# Fitting a nanobody to a plant SCP domain

The surface this nanobody covers is made mostly of loops, with a little strand alongside. It offers aromatic rings, prolines and exposed backbone, and belongs to an SCP domain-containing protein from a flowering plant.

Target: MAMAIATITTLNFHLSKGYETNNQMIQQFLEVQNQARKEVDIPPLKWDPKLATYARAYSNQRRGDCNLVHSSGPFGENIFWGQGNKWSVRDAVAQWVQEGVNYHHESNLCSSQDCTHYTQIVWRTTKNVGCAKVICNSGDTFITCEYYPHGNYVGARPY

Starting nanobody: QVQLQESGGGLVQPGGSLRLSCAASGSISSPSHMGWYRQAPGKQRELVAAIDILGFPIYADSVKGRFTISRDNAKNTVYLQMNSLKPEDTAVYYCTARLGSNGLAYWGQGTQVTVSS

All structures, and all verdicts on whether binding rises, falls or holds, come from computation rather than measurement. Numbering is sequential along each chain, not by an antibody scheme. Each variant is made from the reference, the best design so far, and compared with it.

## 1. Position 101 in CDR3

Problem: The binder's Ser101 hydrogen-bonds to the target's Gly73, Phe75 and His150. What is the predicted net effect on binding of serine 101 to leucine?

Solution: A large net loss, with no reliable placement on the target. Leucine may be too long for this spot between loops.

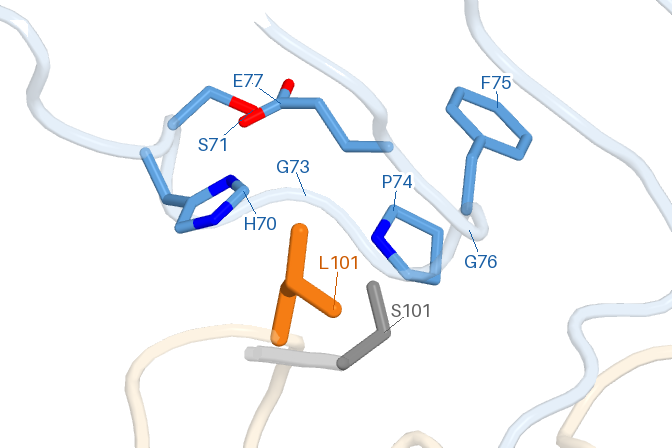
Serine 101 to leucine near the target's Gly73, Pro74 and Phe75, with the old side chain gray, the new one orange and target residues blue. Only one of the repeated predictions is pictured each time, with dashes for its possible hydrogen bonds; the discussion ignores those that don't recur across predictions.

## 2. Position 102 in CDR3

Problem: The binder's Asn102 rests against the target's His70. Where does asparagine 102 to glutamine stand in predicted binding?

Solution: Level with the reference, which stays. The longer amide still meets His70, and the binder's Ser101 now touches the target's Pro74, to no evident benefit.

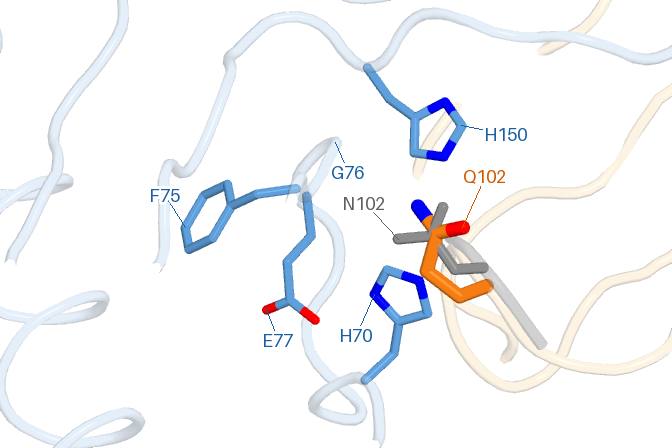
Asparagine 102 to glutamine beside the target's His70 and Glu77.

## 3. Position 54 in CDR2

Problem: The binder's Leu54 lies against the target's Tyr148. Does leucine 54 to phenylalanine make the binder stickier?

Solution: Yes, it is predicted to be stickier and becomes the reference. The ring keeps Tyr148 and reaches the target's Pro74 and Phe75, probably covering this nonpolar patch more fully. The binder's Ser101 also gains contact with Pro74.

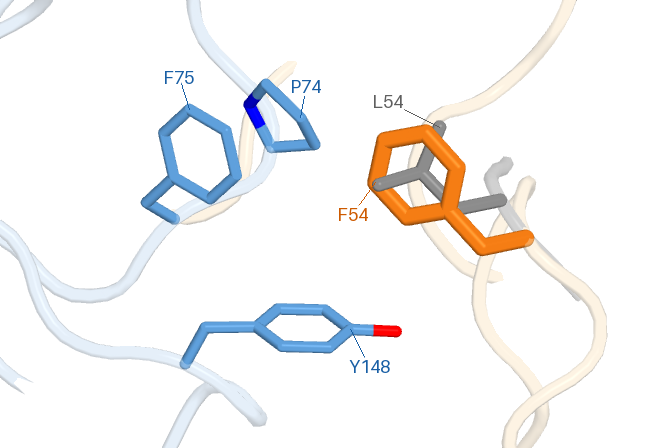
Leucine 54 to phenylalanine with the target's Pro74, Phe75 and Tyr148.

## 4. Positions 52 and 56 in CDR2

Problem: The binder's Asp52 hydrogen-bonds to the target's Tyr148, and its Phe56 sits on the target's Pro149. What is the expected outcome of aspartate 52 to alanine with phenylalanine 56 to tyrosine?

Solution: Probably much diminished binding, with no dependable model of the complex. Alanine cannot make aspartate's hydrogen bond, but this variant alone cannot separate the substitutions.

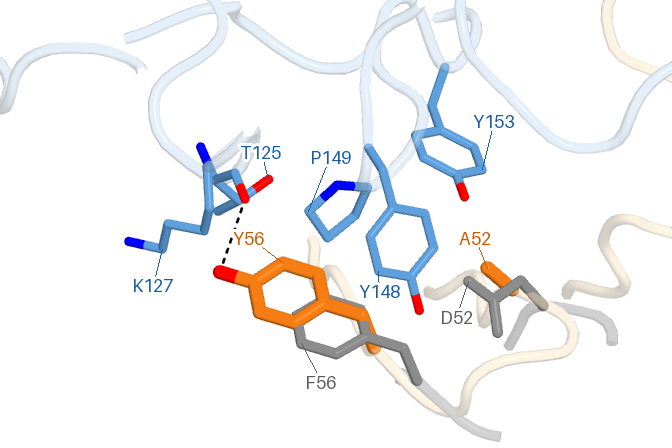
Aspartate 52 to alanine and phenylalanine 56 to tyrosine near the target's Tyr148 and Pro149.

## 5. Position 101 in CDR3

Problem: With Phe54 in place, the binder's Ser101 touches the target's Gly73, Pro74, Phe75 and His150. Does serine 101 to leucine bind better in this setting?

Solution: No, predicted binding is again far worse and the binder's position uncertain. Phe54 apparently does nothing to accommodate leucine.

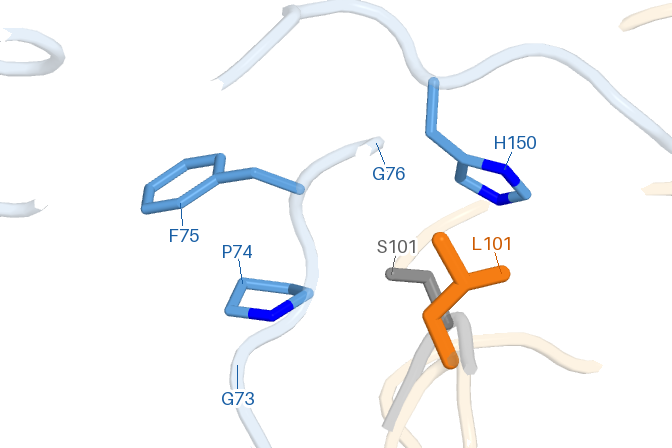
Serine 101 to leucine among the target's Gly73, Pro74, Phe75 and His150.

## 6. Position 54 in CDR2

Problem: The binder's Phe54 spans the target's Pro74, Phe75 and Tyr148. What is the computed net effect of phenylalanine 54 to serine?

Solution: A large net loss in binding, and no convincing docked arrangement. A small polar group likely leaves bare the rings that leucine covers partly and phenylalanine more fully.

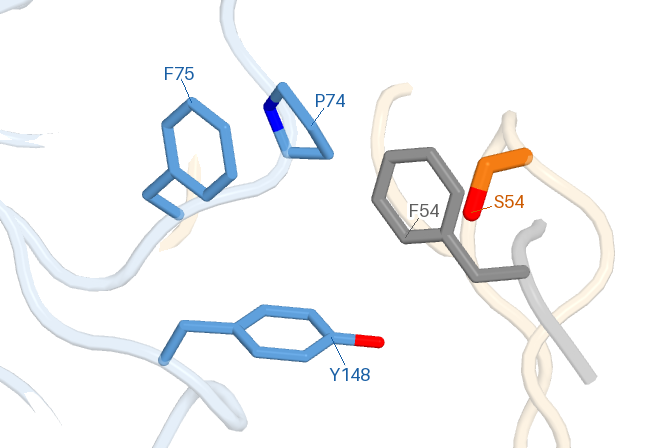
Phenylalanine 54 to serine facing the target's Pro74, Phe75 and Tyr148.

## 7. Position 102 in CDR3

Problem: The binder's Asn102 still adjoins the target's His70. Where does asparagine 102 to glutamine stand now that Phe54 is present?

Solution: Level with the reference in predicted binding, so it is set aside. Glutamine touches His70 and also the target's Glu77, but the extra reach seems to matter little.

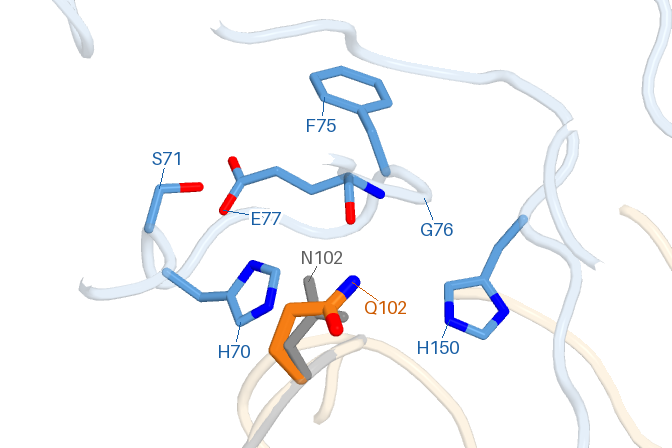
Asparagine 102 to glutamine with the target's His70 and Glu77.

## 8. Position 56 in CDR2

Problem: The binder's Phe56 covers the target's Pro149. Does phenylalanine 56 to tyrosine, by itself, make the binder stickier?

Solution: No, it is modelled as about equally sticky, and Phe56 stays. The ring remains on Pro149. The binder's His33 gains a hydrogen bond to the target's His150, while its Ser101 loses some bonding to Gly73 and His150. Since tyrosine is tolerated, Ala52 is the likely cause of the loss in variant 4.

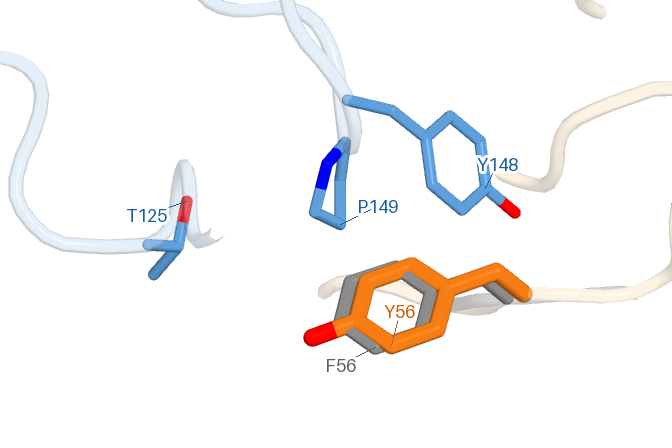
Phenylalanine 56 to tyrosine beside the target's Thr125 and Pro149.

## 9. Position 56 in CDR2

Problem: Starting from the same Phe56 contact with the target's Pro149, what is the expected outcome of phenylalanine 56 to tryptophan?

Solution: Probably diminished binding. Tryptophan keeps Pro149, and the binder's Ser101 loses the same bonds as with tyrosine, though His33 gains none. The larger ring may fit less well, but the contacts do not settle this.

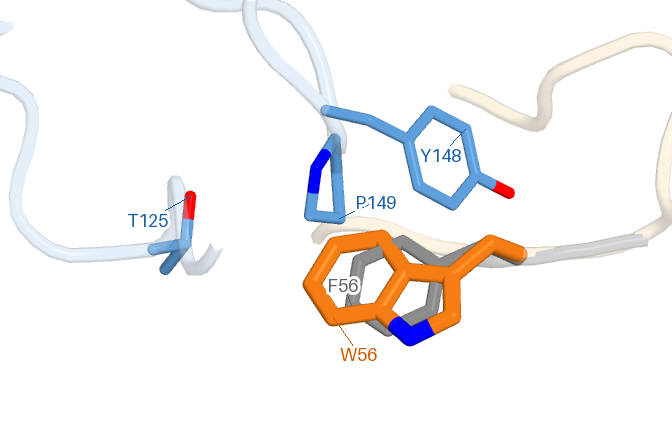
Phenylalanine 56 to tryptophan beside the target's Thr125 and Pro149.

## 10. Position 32 in CDR1

Problem: The binder's Ser32 touches the target's Pro74. Does serine 32 to arginine make it bind better?

Solution: No, it is predicted to bind worse. Arginine still meets Pro74, but the binder's neighboring His33 no longer does. A long, charged side chain may be awkward beside this nonpolar ring.

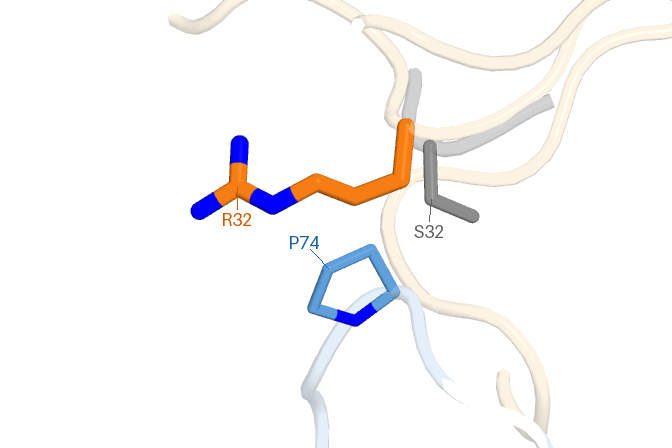
Serine 32 to arginine next to the target's Pro74.

## 11. Positions 33 in CDR1 and 100 in CDR3

Problem: The binder's His33 nestles against the target's Pro74, His150 and Tyr153, while its Gly100 only grazes Ser72 and Gly73. What is the predicted net effect of histidine 33 to arginine with glycine 100 to phenylalanine?

Solution: A large net loss in binding, leaving no trustworthy bound structure. Both substitutions add bulk, and either could crowd the interface.

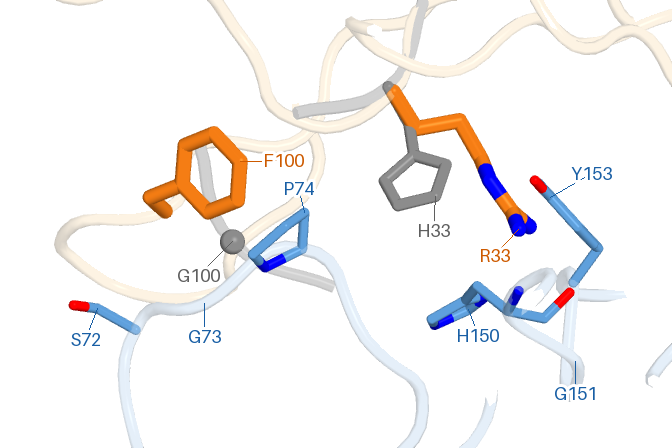
Histidine 33 to arginine and glycine 100 to phenylalanine, laid onto the earlier design's pose near the target's Ser72, Pro74, His150 and Tyr153.

## 12. Position 100 in CDR3

Problem: The binder's Gly100 has no side chain to offer the target's nearby Ser72 and Gly73. Where does glycine 100 to alanine stand?

Solution: Ahead of the reference in predicted binding, and it takes over. Alanine settles against Ser72, plausibly filling a small gap or steadying the loop. The binder's His33 leaves the target's Pro74, and its Lys64 moves away from the target's like-charged Arg124.

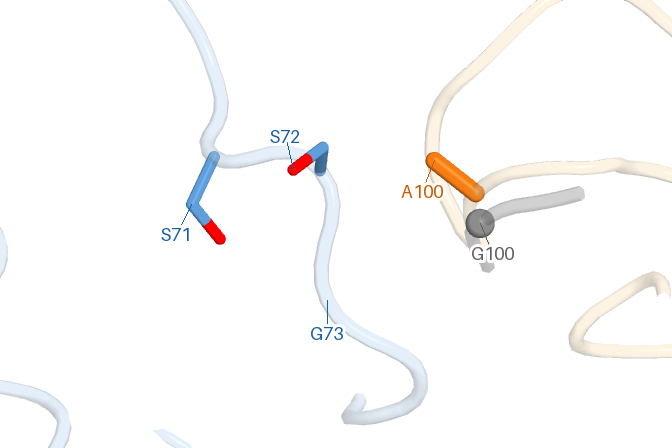
Glycine 100 to alanine beside the target's Ser72 and Gly73.

## 13. Position 101 in CDR3

Problem: The binder's Ser101 still hydrogen-bonds to the target's Gly73, Phe75 and His150. Does serine 101 to histidine make the binder stickier?

Solution: No, it is computed to be far less sticky. Histidine bonds to the target's His150 and Gly151 but loses Gly73, Pro74 and Phe75, and the binder's Asn102 loses a bond to Phe75. Like leucine, it seems too large for this spot.

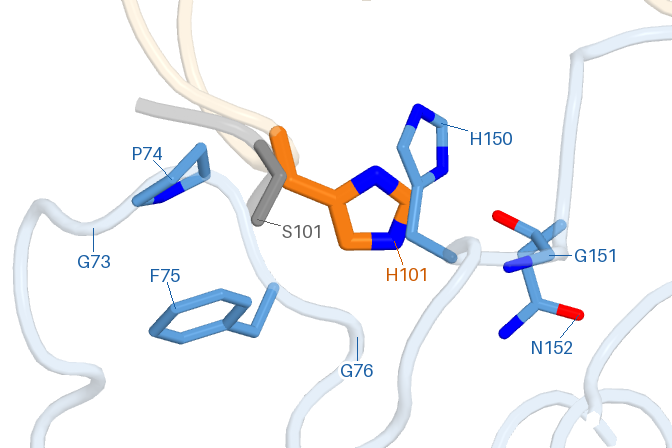
Serine 101 to histidine among the target's Gly73, Phe75, His150 and Gly151.

## 14. Position 52 in CDR2

Problem: The binder's Asp52 hydrogen-bonds to the target's Tyr148. What is the expected outcome of aspartate 52 to threonine?

Solution: Probably much diminished binding, with the docking left unresolved. Together with variant 4, this suggests that Tyr148 needs the reach or charge of a carboxylate.

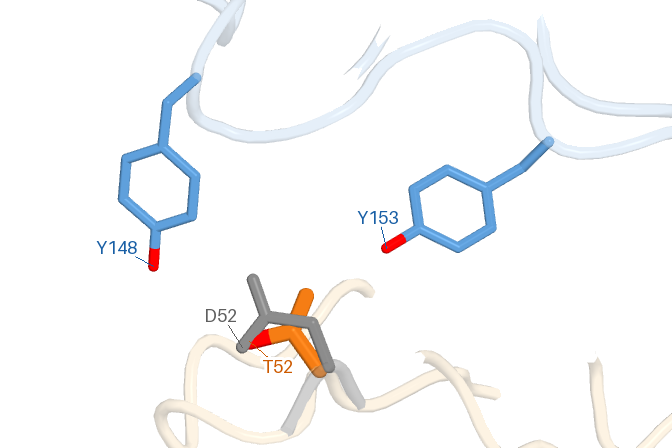
Aspartate 52 to threonine, laid onto the earlier design's pose near the target's Tyr148 and Tyr153.

## 15. Positions 32 in CDR1 and 101 in CDR3

Problem: The binder's Ser32 touches the target's Pro74, and its Ser101 bonds to Gly73, Phe75 and His150. Does serine 32 to alanine with serine 101 to proline bind better?

Solution: Yes, predicted binding goes up, and both carry forward. Ala32 keeps Pro74, while Pro101 fits against Pro74, Phe75 and His150 without serine's hydrogen bonds. The binder's His33 bonds to His150 and its Phe56 reaches the target's Thr125, though both also happen in variant 13. Compact nonpolar contact may replace the lost bonds, but neither substitution can be credited alone.

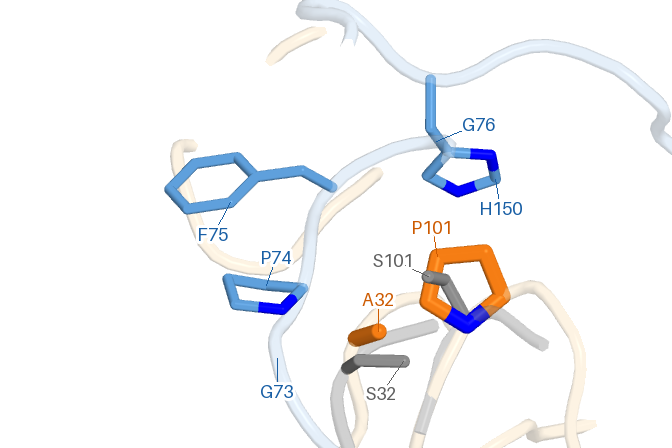
Serine 32 to alanine and serine 101 to proline around the target's Pro74, Phe75 and His150.

## 16. Position 101 in CDR3

Problem: The binder's Pro101 sits against the target's Pro74, Phe75 and His150. What is the predicted net effect of proline 101 to valine?

Solution: Essentially no net effect on binding, so proline stays. Valine keeps those contacts and restores a backbone hydrogen bond to the target's Gly73. Compactness seems to matter more than proline's ring.

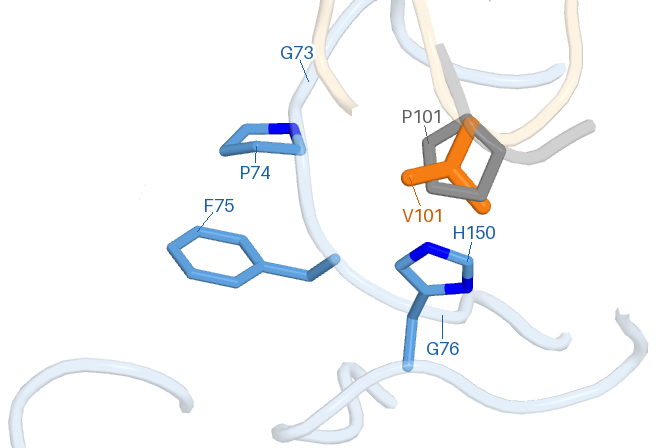
Proline 101 to valine among the target's Gly73, Pro74, Phe75 and His150.

## What this target wants

The best design is variant 15, carrying Ala32, Phe54, Ala100 and Pro101. It is predicted to bind far better than the start, with a confidently modelled interface.

Final nanobody: QVQLQESGGGLVQPGGSLRLSCAASGSISSPAHMGWYRQAPGKQRELVAAIDIFGFPIYADSVKGRFTISRDNAKNTVYLQMNSLKPEDTAVYYCTARLAPNGLAYWGQGTQVTVSS

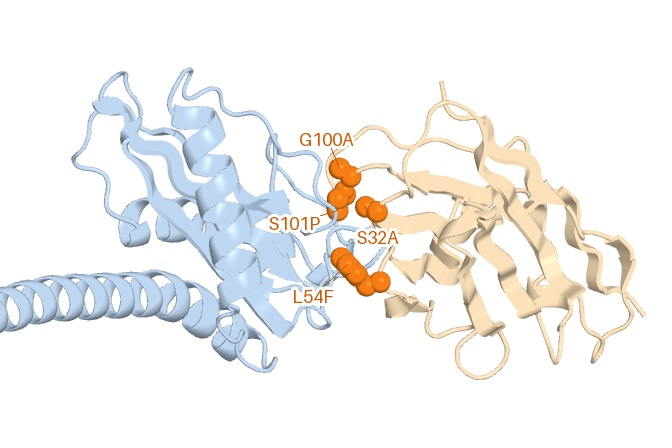
The final complex, with the target pale blue, the binder pale orange and the side chains that differ from the start as orange spheres.

In CDR2, the predictions favor aspartate at 52 to bond with the target's Tyr148, phenylalanine at 54 across Pro74, Phe75 and Tyr148, and phenylalanine or tyrosine at 56 on Pro149. In CDR3, they favor alanine at 100 against Ser72, a compact proline or valine at 101, and either amide at 102 beside His70. Small residues suit position 32.

The binder's His33, Ala50 and Ile58 also meet the target's Tyr153, and its Tyr37 bonds to the backbone of Val154, though none is tested alone. Its Lys64 ends up near Arg124 again, a possible repulsion.

The predictions argue against leucine or histidine at 101, serine at 54, threonine and probably alanine at 52, tryptophan at 56, arginine at 32, and the pairing of Arg33 with Phe100.